# Shaping a minibinder for a phage integrase SAM-like domain

The target, a phage integrase SAM-like domain-containing protein from Niallia (possibly just one domain of it): MVPRLSKSETSKVSFELFVENVVLPHFKRGLKKGTYQQKKGHCRHIKRYFKGKTFQEIEQKDIADFRSYLKDLKNSHGEPLSSMFLNLVLSTLGQIYDLACEHDVVKENIAQISRGCGK

The starting binder, 73 residues long: SFETITINGFDYVALKSEGKIYAASVETDEEDPDDYEYLFHKVVQNGDDESVVDVNMAEYNIVMDLVDEELEQ

This is the structural model for those sequences.
Amino acid sequence: MVPRLSKSETSKVSFELFVENVVLPHFKRGLKKGTYQQKKGHCRHIKRYFKGKTFQEIEQKDIADFRSYLKDLKNSHGEPLSSMFLNLVLSTLGQIYDLACEHDVVKENIAQISRGCGK
Amino acid sequence: SFETITINGFDYVALKSEGKIYAASVETDEEDPDDYEYLFHKVVQNGDDESVVDVNMAEYNIVMDLVDEELEQ
């Protein structure tokens, strides 16, 4: 058995550091440069909202609150972000949780309503 | 892939595909200026004036491919 993260490591796993050290390198290996840049941007919004949190501290209610946070953001023109952009950011959050499931950091993907861990 | 257009007082990078014109703005955050992202729009004609509308997923994929082609040079 080659454990990635023990129970102790899971309870102390920083959301921001996991995104920086696991998720972003994963995206960089699999995506073209422009697409990766967009994923980095999505991750910026996500990391900023969950700054200082461990995965253990984040609950499904916090995911719903994050959606509301995104609806209140404005672009550089002072306009709300489009619903399609919001859905892209939320999709990236789901991918973060898929990776967290794969790394045994979480037991279920709480970012995907009505879904468990994707495999 | 390099042209700048101005619509309603805002500058965009113009991207063209199959007779349609798309517009990309660069969004940065003052707290982290090295991280940025593109917001994509479609340019539409409203009489003699131009405006932008949101892209759908198919249009997003078209524009994302154009950006990727440009950045892979």

The target site includes a largely polar helical stretch from K33 to H45, preceded by K32, and a hydrophobic helical patch of M84, F85 and L88. A loop contributes N75, S76, H77, L81 and S82. The binder meets these with its strands, loops and helix.

All structures and binding outcomes here come from computation, not measurement. Each design adds mutations to the incumbent, the best design so far, and is compared with it. Mutations always refer to binder residues.

## The binder's helix and strands

What does Y60→I/M64→K do in the binder's helix?

Result: The modelled interaction gets much weaker. Originally, Y60 rests against target M84 and L88, and M64 against target G34, T35 and Q38. The mutant cannot be placed reliably. Losing a ring and introducing a charge could each disturb this face.

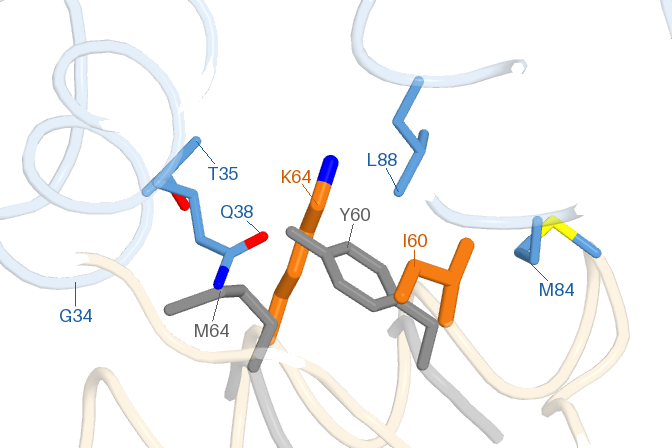
Y60→I/M64→K, with old side chains in gray, new ones in orange, and target G34, T35, Q38, M84 and L88 in blue. Here and below, any dashes link polar atoms that lie close in one sampled model; some don't hold up in repeat predictions, and the text doesn't count them.

How does the double charge reversal E37→K/D68→K fare?

Result: A large predicted loss. Binder E37, on strand 4, forms a salt bridge with target R44 and a hydrogen bond with H45. Binder D68, on the helix, hydrogen-bonds to target T35 and the G34 and T35 backbone. With lysines, no dependable binding arrangement emerges, plausibly because this target surface is already positive.

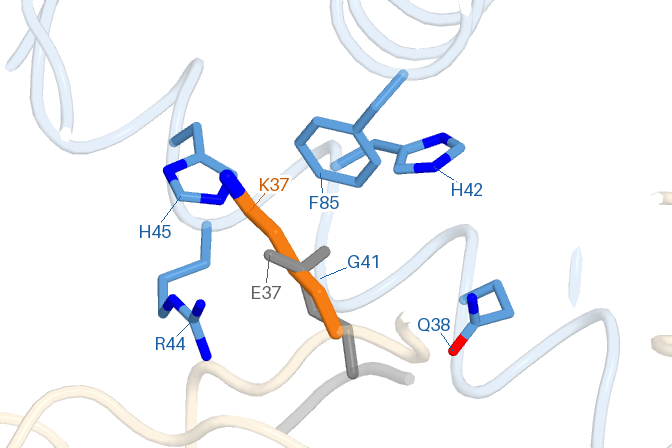
E37→K, laid onto the earlier design's pose, near target Q38, G41, R44, H45 and F85.

What about F10→G/N56→S, in strand 2 and a loop?

Result: The pair is expected to hurt. The F10 ring leans on target H77, which glycine hardly reaches. Position 56 only grazes target M84 either way, so the missing ring is the likelier cause.

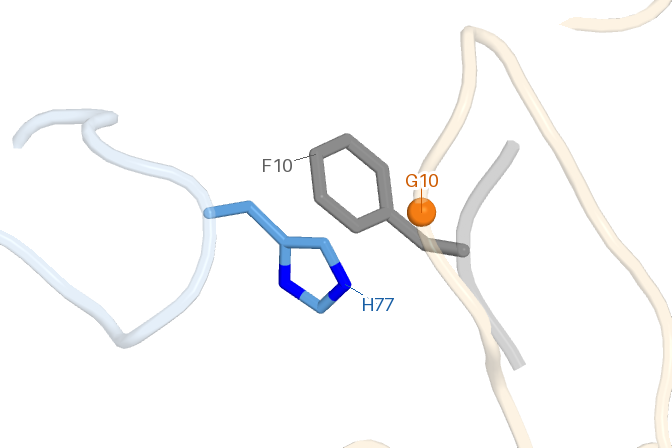
F10→G beside target H77.

Does Y38→F/L71→M, in strand 4 and the helix, make a difference?

Result: A predicted gain, and this design becomes the incumbent. Binder F38 keeps the tyrosine's backbone hydrogen bond and contact with target Q38. Where L71 meets target K33, the longer methionine also reaches G34. That coverage may help, though the mutations are not tested separately.

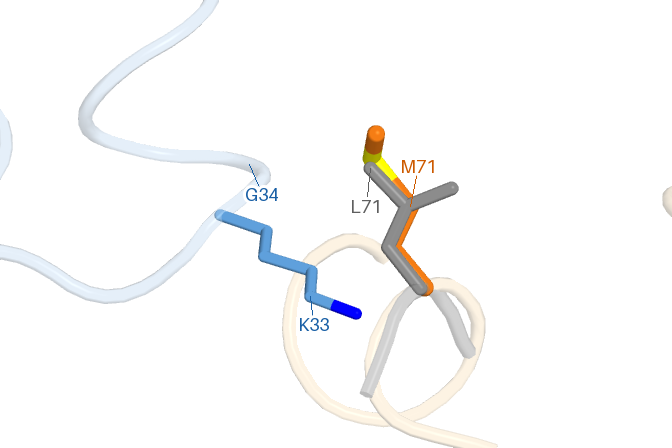
L71→M beside target K33 and G34.

How does strand 4 take L39→Q/F40→R?

Result: This is expected to be a weaker binder. Q39 retains leucine's contact with target F85 and adds L81, while R40 hydrogen-bonds to the target's P80 backbone. These additions may not repay the cost of putting a polar amide against hydrophobic neighbors.

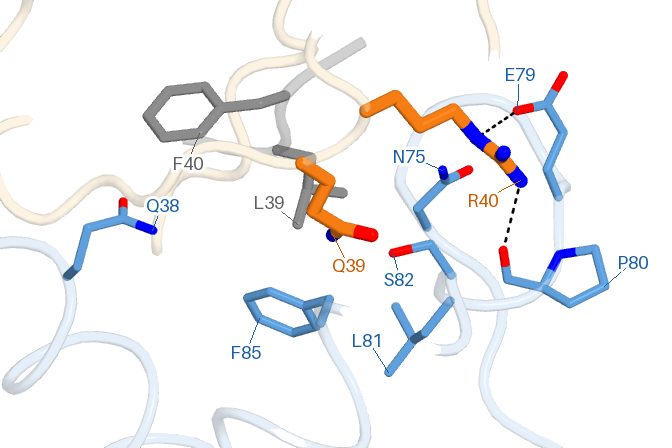
L39→Q/F40→R near target Q38, P80, L81 and F85.

## The end of the helix and the acidic loop

What follows from E31→D/E72→P, in a loop and at the helix end?

Result: The modelled interaction weakens. Position 31 has no persistent target contact in either form. Proline loses E72's hydrogen bond to the target's K33 backbone and may distort the helix, although binder Q73 picks up a bond to that backbone.

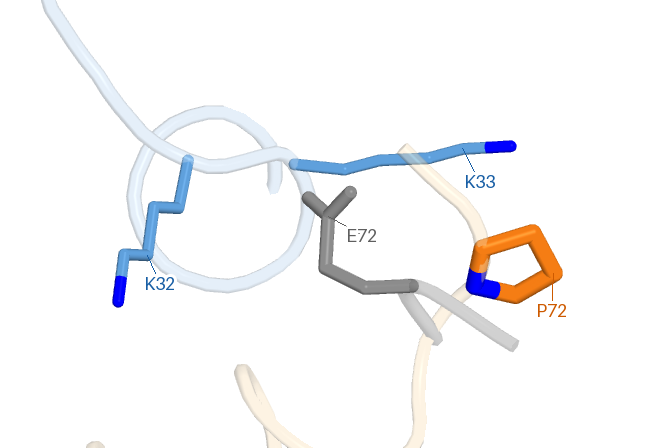
E72→P beside target K32 and K33.

And M71→E, one position earlier?

Result: This mutation is expected to hurt. Glutamate scarcely meets target K33 and G34, which methionine covers. Binder E72 trades its backbone hydrogen bond for a salt bridge with target K32. Despite the nearby lysines, position 71 seems to favor nonpolar contact.

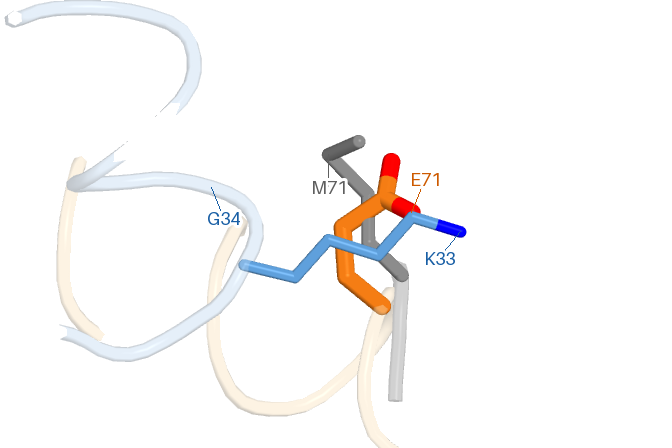
M71→E beside target K33 and G34.

Where does E27→Y/D35→E, in strand 3 and the following loop, leave the binder?

Result: At a predicted loss. Y27 lies against target H45 and N75 but gives up glutamate's hydrogen bonds to target S76. At position 35, the salt bridge switches from target R44 to K40. Binder Y60 also loses target M84, so several causes are possible.

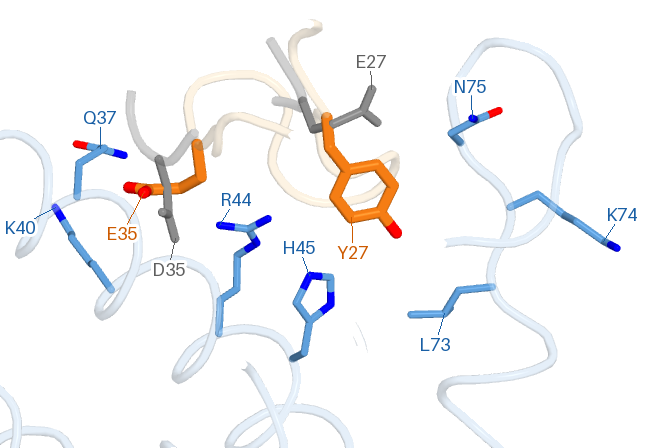
E27→Y/D35→E near target K40, R44, H45 and N75.

Does lengthening a loop acid with D29→E matter?

Result: Predicted binding is about the same, and the incumbent stays. Glutamate keeps the salt bridge to target R48 and adds another to R44. Exposed ion pairs compete with water, which may explain the lack of benefit.

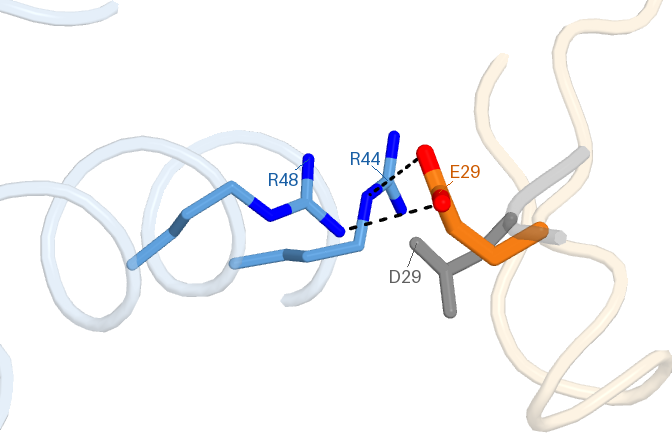
D29→E beside target R44 and R48.

## The strands and their neighbors

What happens with E37→L on strand 4?

Result: The modelled interaction gets stronger, making this the incumbent. Leucine gives up the bonds to target R44 and H45, keeps contact with G41 and F85, and adds Q38. Binder E31 gains a salt bridge with target R48. Glycine leaves room beside the F85 ring, and leucine may fill it without the cost of stripping water from a charge.

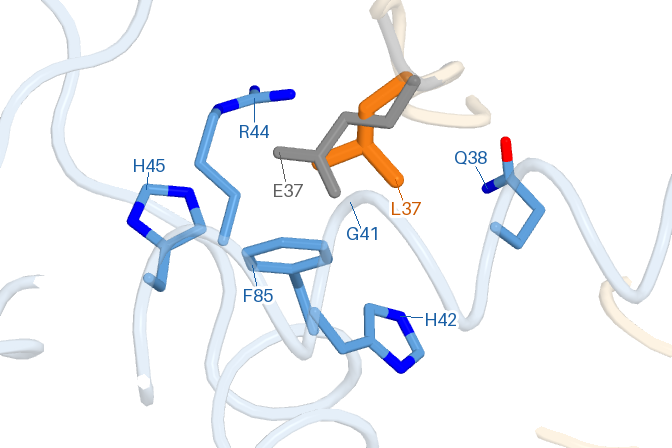
E37→L among target Q38, G41, R44, H45 and F85.

How does Y12→E/L37→M compare, in strands 2 and 4?

Result: It is expected to be a much weaker binder. Methionine meets the same target residues as leucine, but E12 largely loses tyrosine's contact with target H77. Binder E31's salt bridge also goes. The lost ring is a plausible cause, though methionine may contribute.

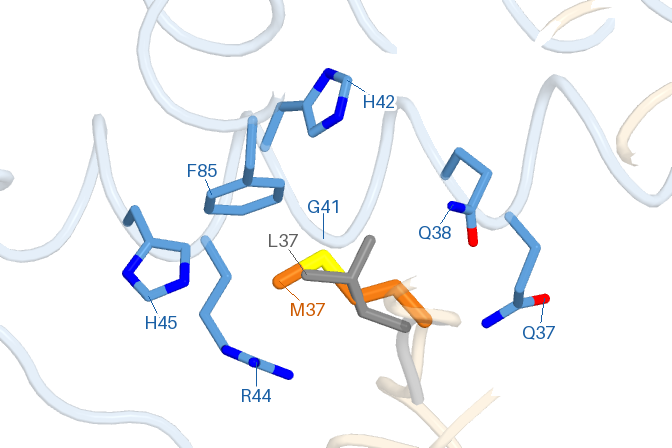
L37→M among target Q38, G41 and F85.

What comes of D54→H/V67→K, in a loop and the helix?

Result: A large predicted loss. H54 sits more fully against target S82, and K67 extends valine's marginal contact with target G34 while hydrogen-bonding to Q37 and Q38. Binder E27 shifts from target S76 toward R44 and H45. These contacts do not explain the drop, though added positive charge could be unfavorable.

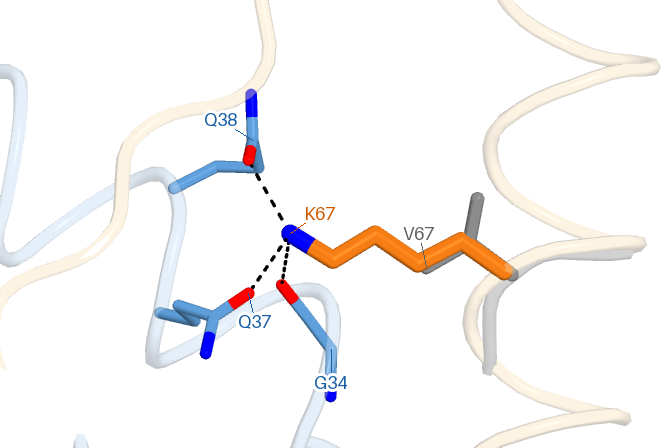
V67→K near target G34, Q37 and Q38.

Does A14→R on strand 2 have an effect?

Result: The modelled interaction is essentially unchanged, so the mutation is not kept. Neither side chain makes lasting contact with the target.

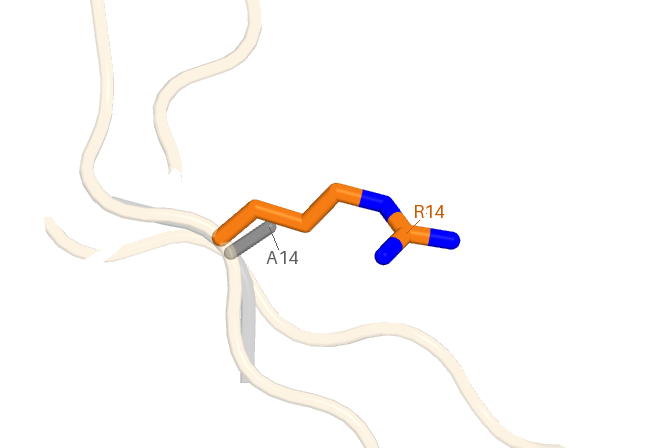
A14→R, with no target residue close enough to be drawn.

What does S25→L/Y36→R bring to strands 3 and 4?

Result: The pair is expected to help, and both mutations enter the incumbent. Serine only brushes target H77, whereas leucine settles against H77 and N75. R36 loses Y36's backbone hydrogen bond to target Q37. Binder E27 moves from target S76 to H45, and binder V55 gains target M84. Better coverage of the target loop may be responsible, but neither mutation is isolated.

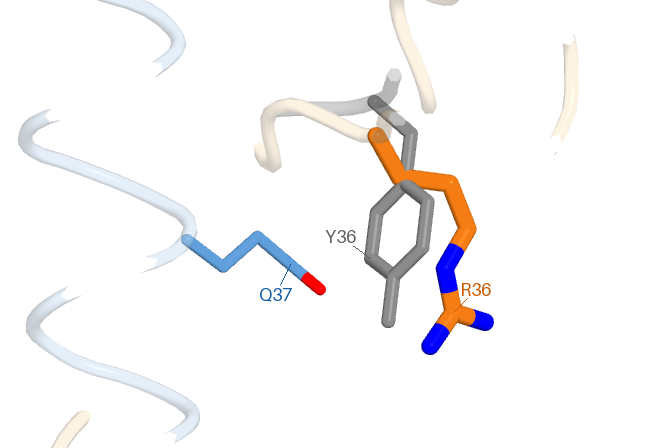
Y36→R beside target Q37.

## The helix face and strand 4

How does the helix respond to M64→L/E72→W?

Result: Predicted binding falls sharply. L64 keeps target G34 and T35 but misses Q38, which methionine reaches. W72 touches target K33 without glutamate's hydrogen bond. Binder D68 also loses its bond to the target's T35 backbone, suggesting a less well seated helix.

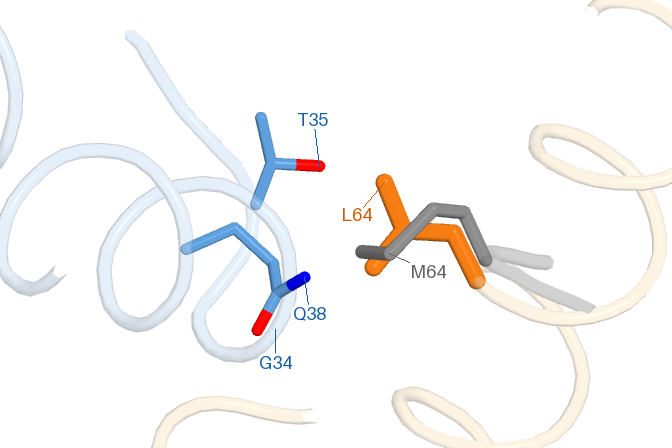
M64→L near target G34, T35 and Q38.

What about R36→Y/V55→A, in strand 4 and a loop?

Result: The modelled interaction gets far weaker. Y36 recovers its backbone hydrogen bond to target Q37, and binder E27 returns from target H45 to S76. Alanine retains little of valine's contact with target M84. The loss could reflect that gap, the removal of arginine, or both.

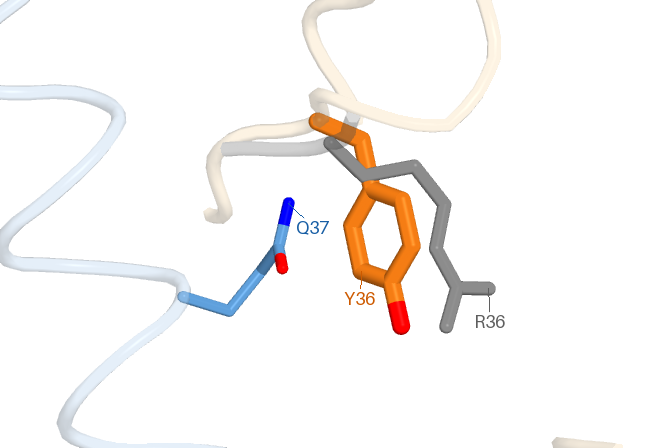
R36→Y beside target Q37.

What do the rings of L37→F/M64→F do in strand 4 and the helix?

Result: They are expected to hurt greatly, and the complex has no trustworthy arrangement. In the incumbent, L37 faces target G41 and M64 faces target G34, both flanking Q38. Either ring may be too bulky for such a close approach.

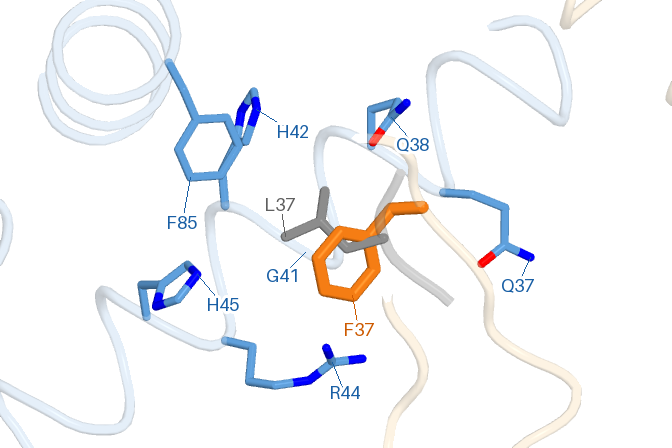
L37→F near target Q38, G41 and F85.

How does F38→W/Y60→Q play out across strand 4 and the helix?

Result: A large predicted loss. W38 preserves the backbone hydrogen bond to target Q38. Q60 still meets target M84 and L88, but a polar amide probably covers them less well than a ring. Binder L37 also loses target Q38, and V55 loses target M84, so tryptophan's bulk may play a part.

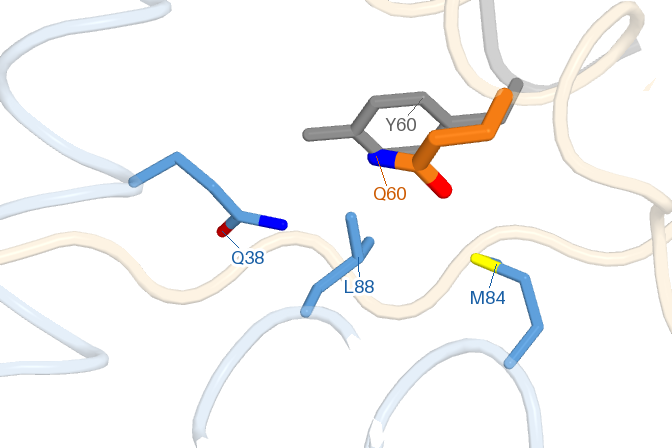
F38→W/Y60→Q shown at position 60, near target Q38, M84 and L88.

## What this target wants

The best design carries S25→L/Y36→R/E37→L/Y38→F/L71→M. It is expected to be a much stronger binder than the start, and its interface is modelled with confidence.

Its sequence: SFETITINGFDYVALKSEGKIYAALVETDEEDPDDRLFLFHKVVQNGDDESVVDVNMAEYNIVMDLVDEEMEQ

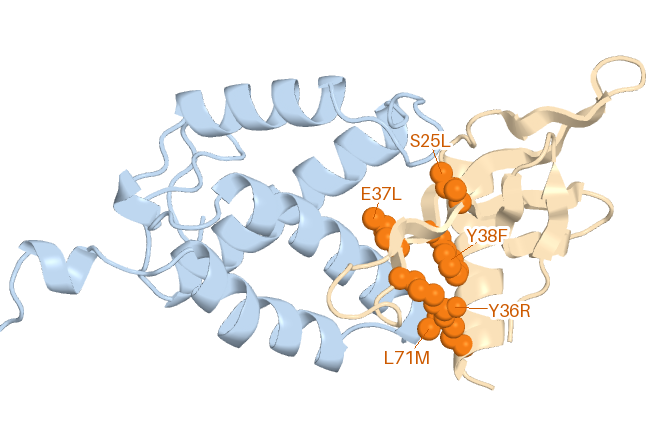
The final complex, with the target pale blue, the binder pale orange, and side chains that differ from the start as orange spheres.

The predictions favor nonpolar coverage: binder L37 and L39 at target F85; V55, M57 and Y60 around target M84; and F10, Y12 and L25 at target H77. Along the binder's helix, they favor methionines at 64 and 71 against the target's K33–Q38 stretch. Leucine at 37 and methionine at 71 have the most direct support, each outperforming glutamate in a single-mutation comparison. The other preferences rest on paired mutations or contacts alone.

The favored design also keeps polar anchors. Binder D68 and E72 bond to the target backbone at K33–T35, the binder's F38 backbone bonds to target Q38, and binder E27 and D35 pair with target R44.

The predictions argue against shrinking the nonpolar contacts or making them polar, placing rings at both 37 and 64, and adding lysines along the helix face. Extra hydrogen bonds or salt bridges alone do not reliably improve modelled binding.